Mutations in a nanobody directed at dTDP-4-dehydrorhamnose 3,5-epimerase

A glutamate on an exposed strand, with aromatic and aliphatic side chains nearby, distinguished the site on the target, a bacterial dTDP-4-dehydrorhamnose 3,5-epimerase. All structures and binding effects described here were computed, and none was measured.

Target sequence: MEFLPTKLSGCSLIRMQPVGDSRGYFVRTFCAREFSEHGIEPHLAQASYSFNARRGTLRGLHFQAAPAMEDKLVRCIRGAIFDVMVDIRPGSPTFGDWVGYELSDSNHLQLHSVRGFAHGFQALTDDCIVAYHIAQFYEADKSAGIRWDDPDIGVEWPLEPTDQSPRDLQLPLLKDIDQERLMPY

Starting nanobody sequence: QVQLQESGGGLVQAGGSLRLSCAASGRTDSLSLMGWFRQAPGKEREFVAAITSTLKLTKYVDSVKGRFTISRDNSKNTVYLEMNSLKPEDTAVYYCGAAIGGFITSTSPKYFDYWGQGTQVTVSS

Computed backbone of the complex, before any changes:
């Protein structure tokens, strides 16, 4: 795998290496040794996937409050998504900054963040399946988020949202989040 | 491990048209954003147009809107720039750029991972 730094320290774009023959290809999506060698948490607490029926479906921006912060690896296994990480570590030189990448079932990219980021995505195609490897257990009382359209973050979403949860529409602006819930830089 | 090869530059009279092509070779599966920049003598490299792989979303600098059209053929790993109604101020070296996982919001040169060698476009008055 190739580990590419982003403009956000602690957020990495990972380019997977397909190995092919006449049957198709094999792609390794996780390697504890390679992750450790690049300073990425090699432990997995929970692995999940989501099904996203409509183009324009938007999930996020999500994080877990301190002390249950998440290191997160994201892959699109069917279709394509615009995947976003936002630096929410108080004191970071990039606090409130974001990166966004196209991840697809054919471009062999994954996006990883250390803890202290918020995550969201928008489906670029119908019937998207997004896979997650997370180095923290889900804790319902620590589940938190930020408005997808927070004007101080300024994420440039590619489409008009077609589906969002009621919870996501009620999330606070970054300026209104109690900083004790955030992981310091 | 990616090469970008531009073609289609040349000399044209004002009001004329040119079509630029950029063929990508090597590891092209992750080139989500491809586009064109230009550089006139003594100026910084300027964004012209870009196109995404999946949605084929496009972005143009204001000075070329309505005159230039970017398109992309993913099966050939090639991006095209159709330049119509050319003006003397369009004279520049045109560079093809590509960004790994890039999206239309990333139009600064610093977000592009690969560059072609450039092709000269000269528009005479």
């Amino acid at each position: 795998m190739e580990f590419l730094p982003t403009k956000l320290s602690g957020c990495s774009l990972i380019r997977m290496q397909p190995v092919g023959d006449s049957r198709g290809y094999f792609v390794r999506t996780f390697c504890a040794r390679e992750f450790s060698e690049h300073g990425i948490e090699p432990h997995l607490a929970q692995a999940s996937y989501s099904f996203n029926a409509r183009r324009g479906t938007l999930r996020g921006l999500h994080f877990q409050a301190a002390p249950a912060m998440e290191d997160k690896l994201v892959r699109c296994i069917r279709g394509a998504i615009f995947d976003v990480m936002v630096d929410i570590r108080p004191g970071s030189p990039t606090f409130g900054d974001w990166v966004g990448y196209e991840l697809s079932d054919s471009n062999h990219l994954q996006l990883h963040s250390v803890r202290g980021f918020a995550h969201g995505f928008q489906a670029l195609t119908d019937d998207c399946i997004v896979a997650y490897h997370i180095a923290q257990f889900y804790e319902a009382d620590k589940s938190a988020g930020i408005r997808w359209d927070d004007p101080d973050i300024g994420v440039e979403w590619p489409l008009e949202p077609t589906d969002q949860s009621p919870r996501d529409l009620q999330l606070p602006l970054l300026k209104d989040i109690d900083q004790e819930r955030l992981m310091p830089y | 491990q990616v090469q970008l090869q531009e073609s289609g530059g040349g000399l044209v009279q004002a009001g004329g048209s040119l079509r630029l092509s950029c063929a990508a070779s090597g590891r092209t599966d992750s080139l989500s954003l491809m586009g064109w920049f230009r550089q006139a003598p003594g100026k910084e490299r300027e964004f012209v147009a870009a196109i995404t792989s999946t949605l084929k979303l496009t972005k143009y600098v204001d000075s070329v809107k309505g005159r230039f059209t970017i398109s992309r053929d993913n099966s050939k790993n090639t991006v095209y720039l159709e330049m119509n109604s050319l003006k003397p101020e369009d004279t520049a070296v045109y560079y093809c750029g590509a960004a790994i996982g890039g999206f239309i919001t990333s139009t600064s040169p610093k977000y592009f991972d690969y560059w072609g060698q450039g092709t000269q476009v000269t528009v005479s008055s």

Numbering ran sequentially along each chain, not by an antibody scheme. The nanobody met this glutamate, target Glu102, with all three CDR loops. CDR1 also reached target Arg15 and His108, while CDR2 and CDR3 lay against target Ala80, Phe82, Trp98 and Leu124. Each variant was made from the best design so far, termed the template, and compared with it.

Predicted binding with K110D improved. Neither lysine nor aspartate at this CDR3 position touched the target steadily, so the contacts did not explain the gain. The mutation entered the template.

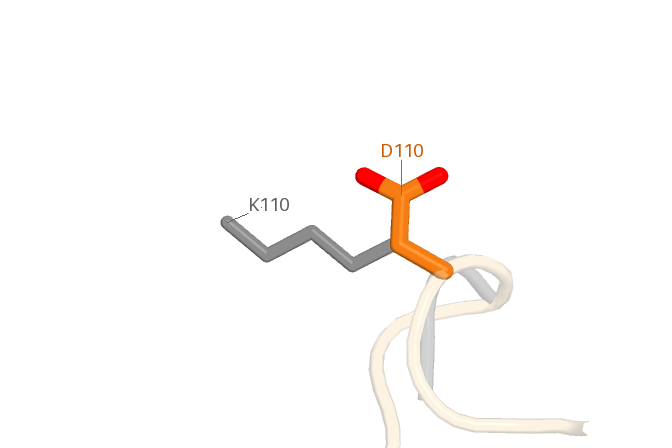
K110D, with the old side chain gray and the new one orange; target residues, blue in these close-ups, are too distant to appear. Here and below, any dashes link polar atoms that lie close in one sampled model; the text counts only contacts that most of the models share.

Per the model, D29E, T52Y, L57M and F103Y together probably lowered affinity sharply, leaving no reliable binding mode. In the template, binder Asp29 hydrogen-bonded to target His108, Phe103 packed against target Phe82, Leu124 and Pro158, and CDR2 residues Thr52 and Leu57 only grazed the surface. The loss could not be assigned to any one mutation.

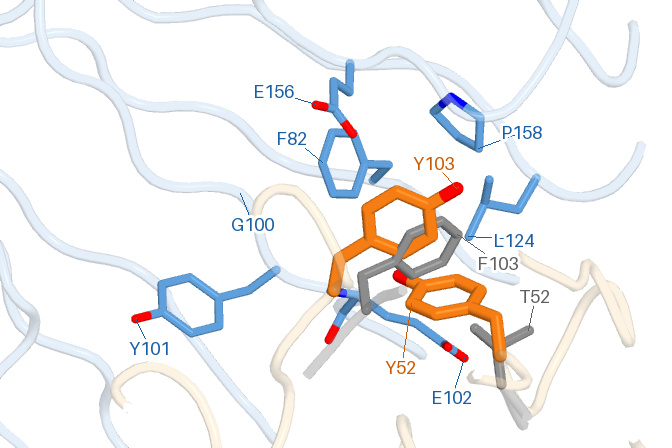
F103Y and T52Y with target Phe82, Glu102, Leu124 and Pro158.

The T105Y variant seemed, in the model, to bind more strongly than the template. In CDR3, threonine had rested on target Trp98 and Glu156. Tyrosine kept those contacts, extended to target Phe82 and Gly100, and hydrogen-bonded to the Gly100 backbone. A large ring with a polar tip apparently suited an aromatic patch bordered by accessible backbone. T105Y was carried forward.

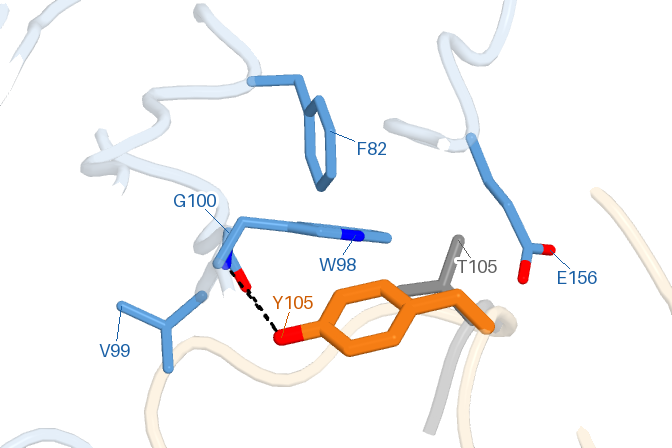
T105Y with target Phe82, Trp98, Gly100 and Glu156.

When F103I was introduced, the computed verdict was impaired binding. Isoleucine in CDR3 still touched target Phe82 but lost Pro158, and binder Tyr105 also lost its packing on Phe82. A new hydrogen bond from binder Ser53 to target Glu102 did not compensate.

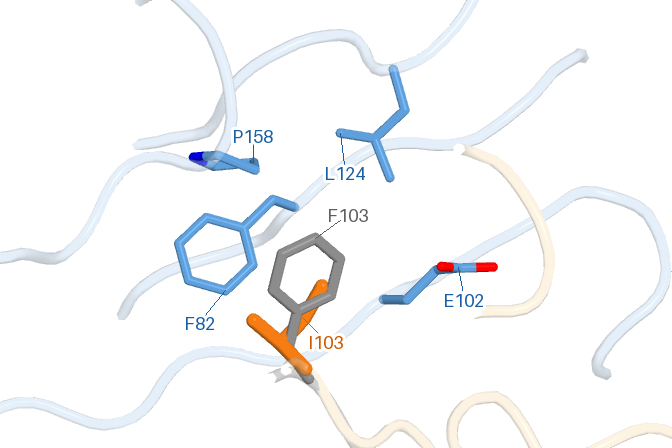
F103I with target Phe82, Leu124 and Pro158.

Predicted binding with T54V held. Threonine in CDR2 had packed on target Ala80 and hydrogen-bonded to Glu102. Valine, similar in shape but lacking the hydroxyl, packed on both and bonded to Glu102 through backbone, while binder Ser32 gained a hydrogen bond to the same glutamate. The hydroxyl thus appeared dispensable, though the template kept threonine.

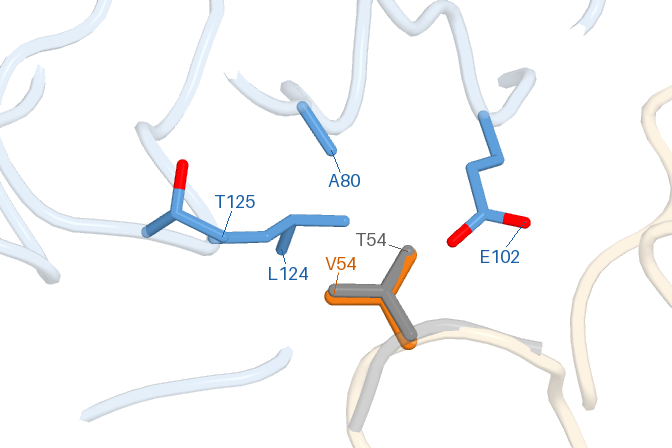
T54V with target Ala80, Glu102 and Leu124.

Combining S30K, G102Q, Y111T and Y114P probably cut affinity severely, as the model found no dependable complex. Binder Ser30 and Tyr114 had both hydrogen-bonded to target Arg15, whereas Gly102 and Tyr111 in CDR3 made only marginal contact. Lysine beside arginine could have been repulsive, and proline could have distorted CDR3, but neither effect was isolated.

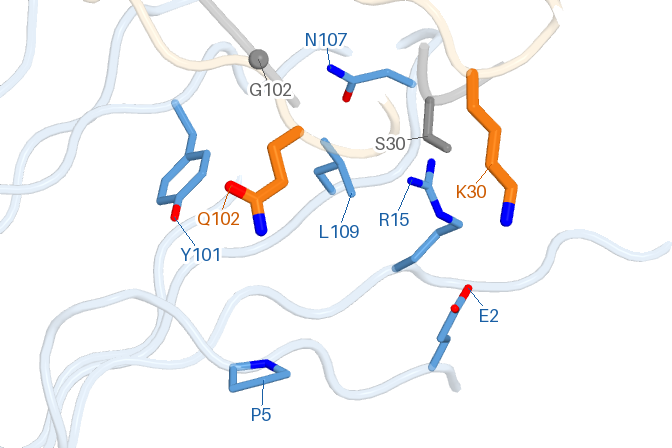
G102Q and S30K with target Arg15, Tyr101, Asn107 and Leu109.

The F103L variant appeared to bind less strongly than the template in the prediction. Like isoleucine, leucine retained target Phe82 and lost Pro158. Hydrophobicity alone seemed insufficient where a flat ring had spanned both residues.

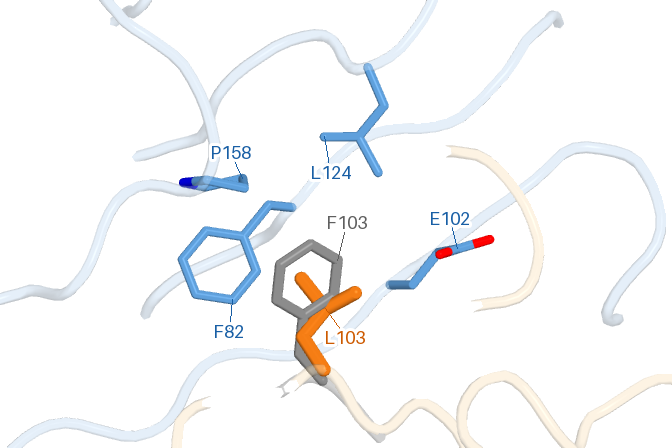
F103L with target Phe82, Leu124 and Pro158.

With S30F, T54Y, L55I and L57T, the computed verdict was severe impairment, and the nanobody could not be placed with confidence. Small residues facing target Arg15 and Ala80 had become bulky rings. The set also altered binder Leu55, which had packed on target Leu124 and Leu159, and Leu57, which had touched Pro158. Crowding was a plausible but unproven cause.

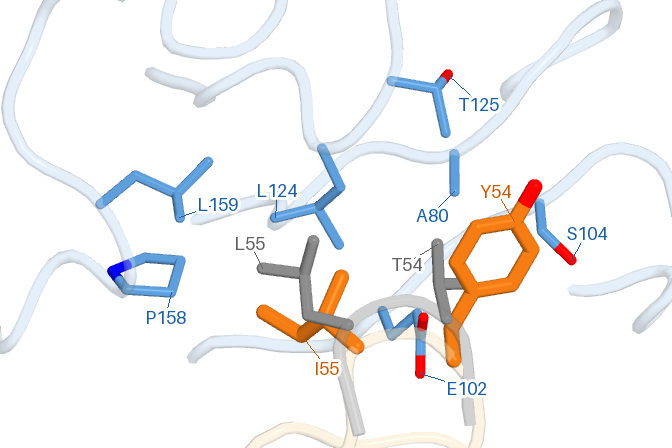
T54Y and L55I with target Ala80, Glu102, Leu124 and Leu159.

Predicted binding with T54N worsened greatly, and no credible complex remained. Asparagine can donate hydrogen bonds, yet it did not substitute for threonine beside target Ala80 and Glu102. Since valine had been tolerated, a compact, β-branched shape probably mattered more here than polarity.

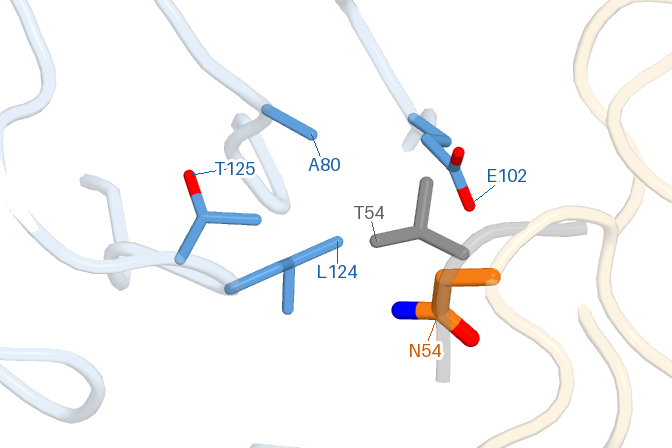
T54N, superposed on the template's pose, with target Ala80, Glu102 and Leu124.

According to the model, D29E, S30T, G101I and Y114H jointly caused a steep fall in affinity and left the binding mode unresolved. The original residues had all formed hydrogen bonds: Asp29 with target His108, Ser30 and Tyr114 with target Arg15, and Gly101 in CDR3 with target Glu102, backbone to backbone. Their separate contributions could not be distinguished.

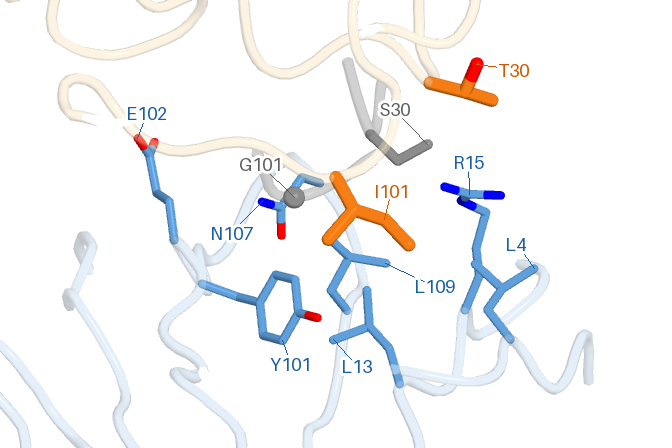
G101I and S30T with target Leu13, Arg15, Glu102 and Leu109.

The Y105S variant seemed, by computation, to bind far less strongly than the template. Serine touched only target Glu156, giving up Phe82, Trp98 and Gly100 along with the backbone hydrogen bond. Binder Ser53 gained a bond to target Glu102, to little avail. A hydroxyl apparently needed the ring's reach and packing surface to be useful here.

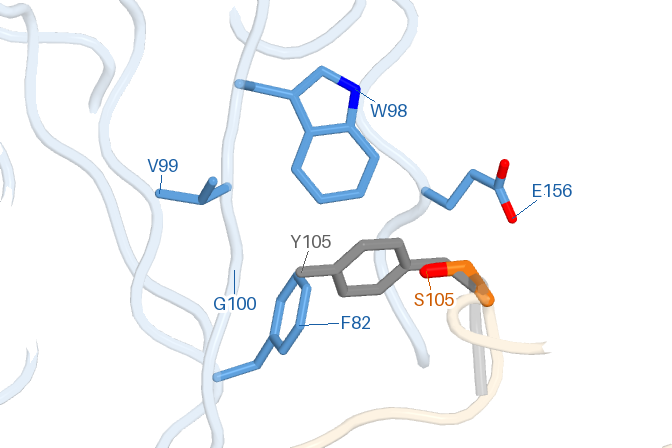
Y105S with target Phe82, Trp98, Gly100 and Glu156.

When S32R, S53R, F103H and Y105T were introduced, the predicted impairment was large, with no trustworthy placement. Binder Ser32 had packed on target Glu102 and hydrogen-bonded to Asn107, while Ser53 had only brushed Glu102. Arginines might have complemented that acid, but their bulk arrived together with changes to both rings on target Phe82, obscuring any individual effect.

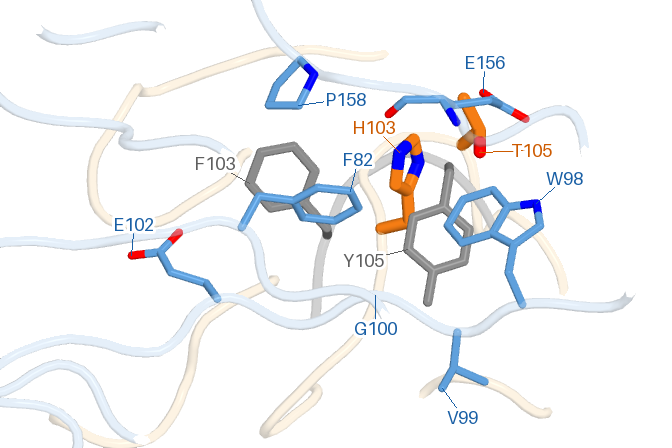
F103H and Y105T, superposed on the template's pose, with target Phe82, Trp98, Glu156 and Pro158.

Modelled binding with Y114E was essentially unchanged. The hydrogen bond from this CDR3 tyrosine to target Arg15 disappeared, and glutamate formed no lasting salt bridge in its place. The original bond probably contributed little.

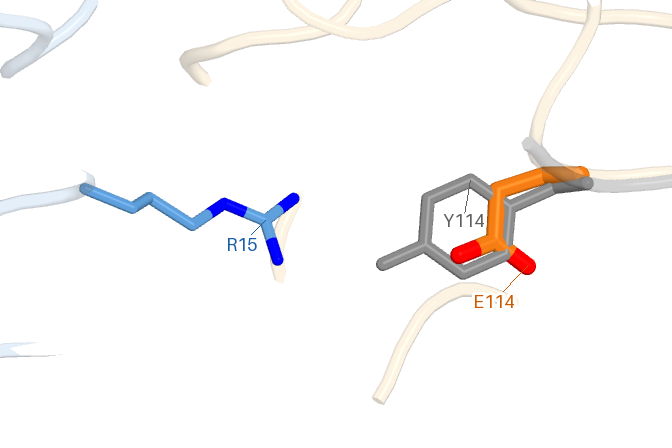
Y114E with target Arg15.

Per the model, Y114D probably did not alter affinity either. The shorter acid also made no stable target contact, although binder Arg27 gained a backbone hydrogen bond with target Arg15, and binder Ser30 bonded to the backbone of target Asn107. Tyrosine stayed in the template.

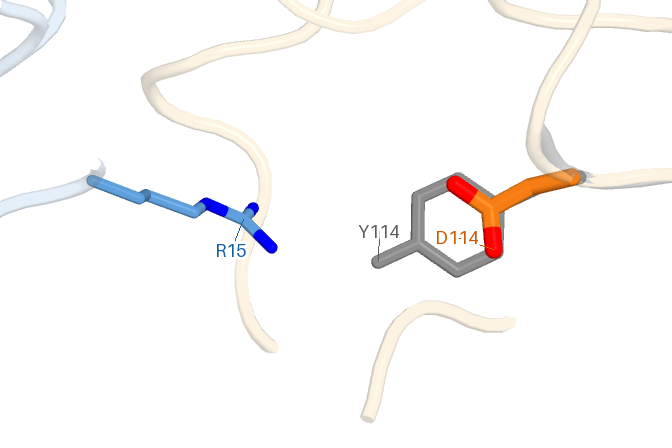
Y114D with target Arg15.

The S30L variant was predicted to bind much more weakly than the template, without a well-defined complex. Serine in CDR1 had hydrogen-bonded to target Arg15 while packing on Leu109. Leucine removed the hydroxyl and added bulk, and either could have been responsible. The earlier combinations with lysine, phenylalanine or threonine here were consistent with a tight, polar position.

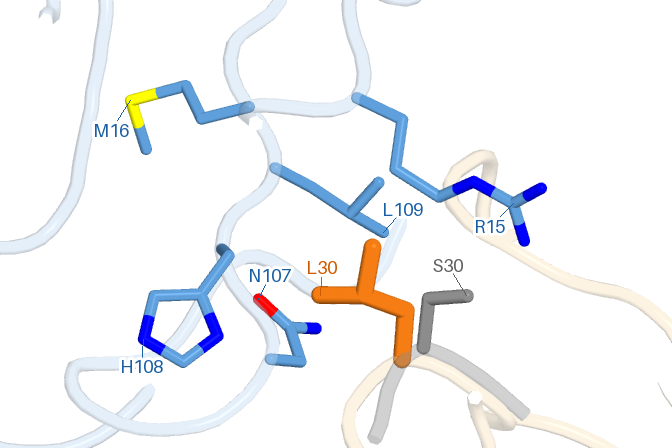
S30L, superposed on the template's pose, with target Arg15, Asn107 and Leu109.

For F103V, the computed verdict was weaker binding. Valine kept target Phe82 but not Pro158, and binder Tyr105 lost its hydrogen bond to the target Gly100 backbone. As with isoleucine and leucine, an aliphatic side chain seemed unable to cover the ring's footprint.

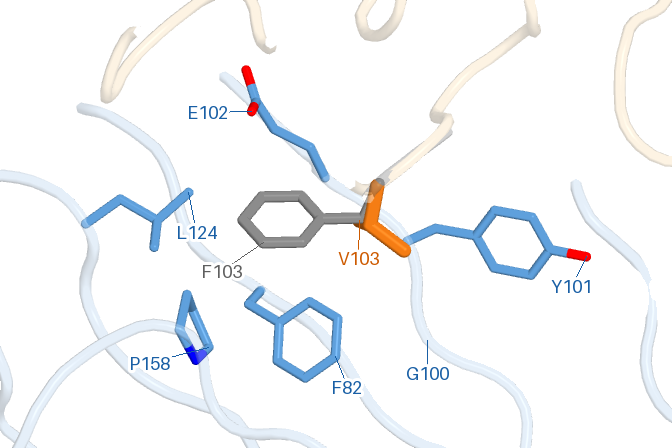
F103V with target Phe82, Gly100 and Pro158.

Predicted binding with S53K, L57S, F103Y and S106N improved. Binder Tyr103 kept target Phe82 and Pro158 and added packing on Glu102. Lys53 only skimmed that glutamate, Ser57 gave up leucine's contact with Pro158, and position 106 in CDR3 remained clear of the target. Elsewhere, binder Thr54 gained packing on target Leu124, and Ser32 lost its bond to target Asn107. The broader contact of Tyr103 may have helped, but F103Y was never tested alone and had also appeared in an unfavorable combination. All four mutations entered the template.

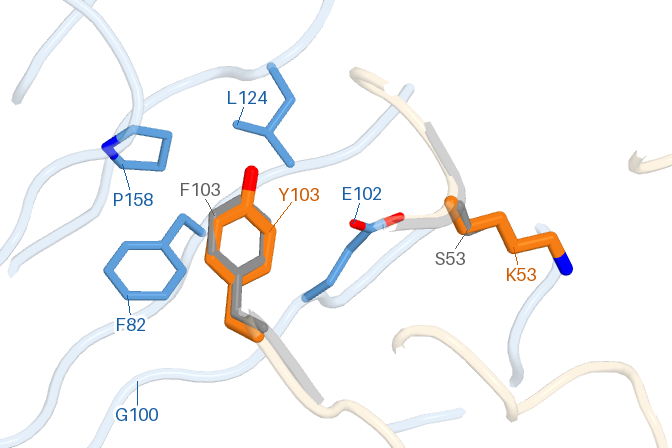
F103Y and S53K with target Phe82, Glu102, Leu124 and Pro158.

In the model, G101Y probably lowered affinity drastically, and no convincing complex formed. Binder Gly101 had hydrogen-bonded to target Glu102, backbone to backbone. Such a close approach may have left no room for a large side chain, in keeping with the earlier combination containing G101I.

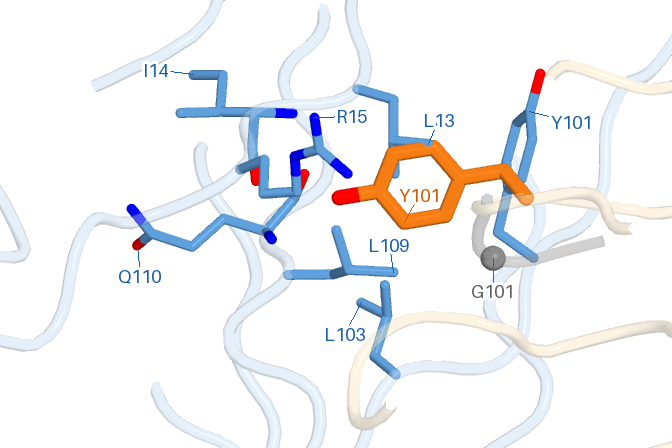
G101Y, superposed on the template's pose, with target Leu13, Arg15, Tyr101 and Leu109.

The best design carried S53K, L57S, F103Y, T105Y, S106N and K110D. It had a confidently modelled interface and was predicted to bind far better than the starting nanobody.

Final nanobody sequence: QVQLQESGGGLVQAGGSLRLSCAASGRTDSLSLMGWFRQAPGKEREFVAAITKTLKSTKYVDSVKGRFTISRDNSKNTVYLEMNSLKPEDTAVYYCGAAIGGYIYNTSPDYFDYWGQGTQVTVSS

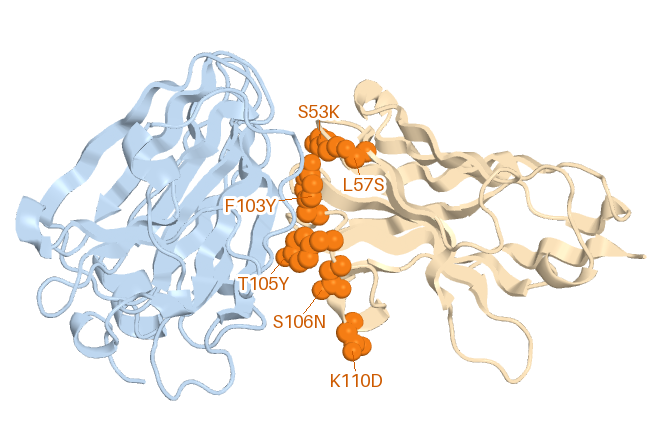
The final complex, with the target pale blue, the nanobody pale orange and side chains differing from the start as orange spheres.

Overall, the predictions favored aromatic residues in CDR3: tyrosine at binder position 105, covering target Phe82 and Trp98 and bonding to the Gly100 backbone, and phenylalanine or tyrosine at 103, spanning target Phe82 and Pro158. They favored compact residues at close approaches, namely glycine at 101 against the target Glu102 backbone, threonine or valine at 54 beside target Ala80, and serine at 30 beside target Arg15. Aspartate was preferred to lysine at 110 despite making no steady contact, while 114 tolerated either acid. Binder Arg27, Asp29, Ser32, Leu55 and Ile100 also remained in the interface but were never mutated singly. The predictions argued against small residues at 105, aliphatic ones at 103, asparagine at 54, and bulk at 30 or 101.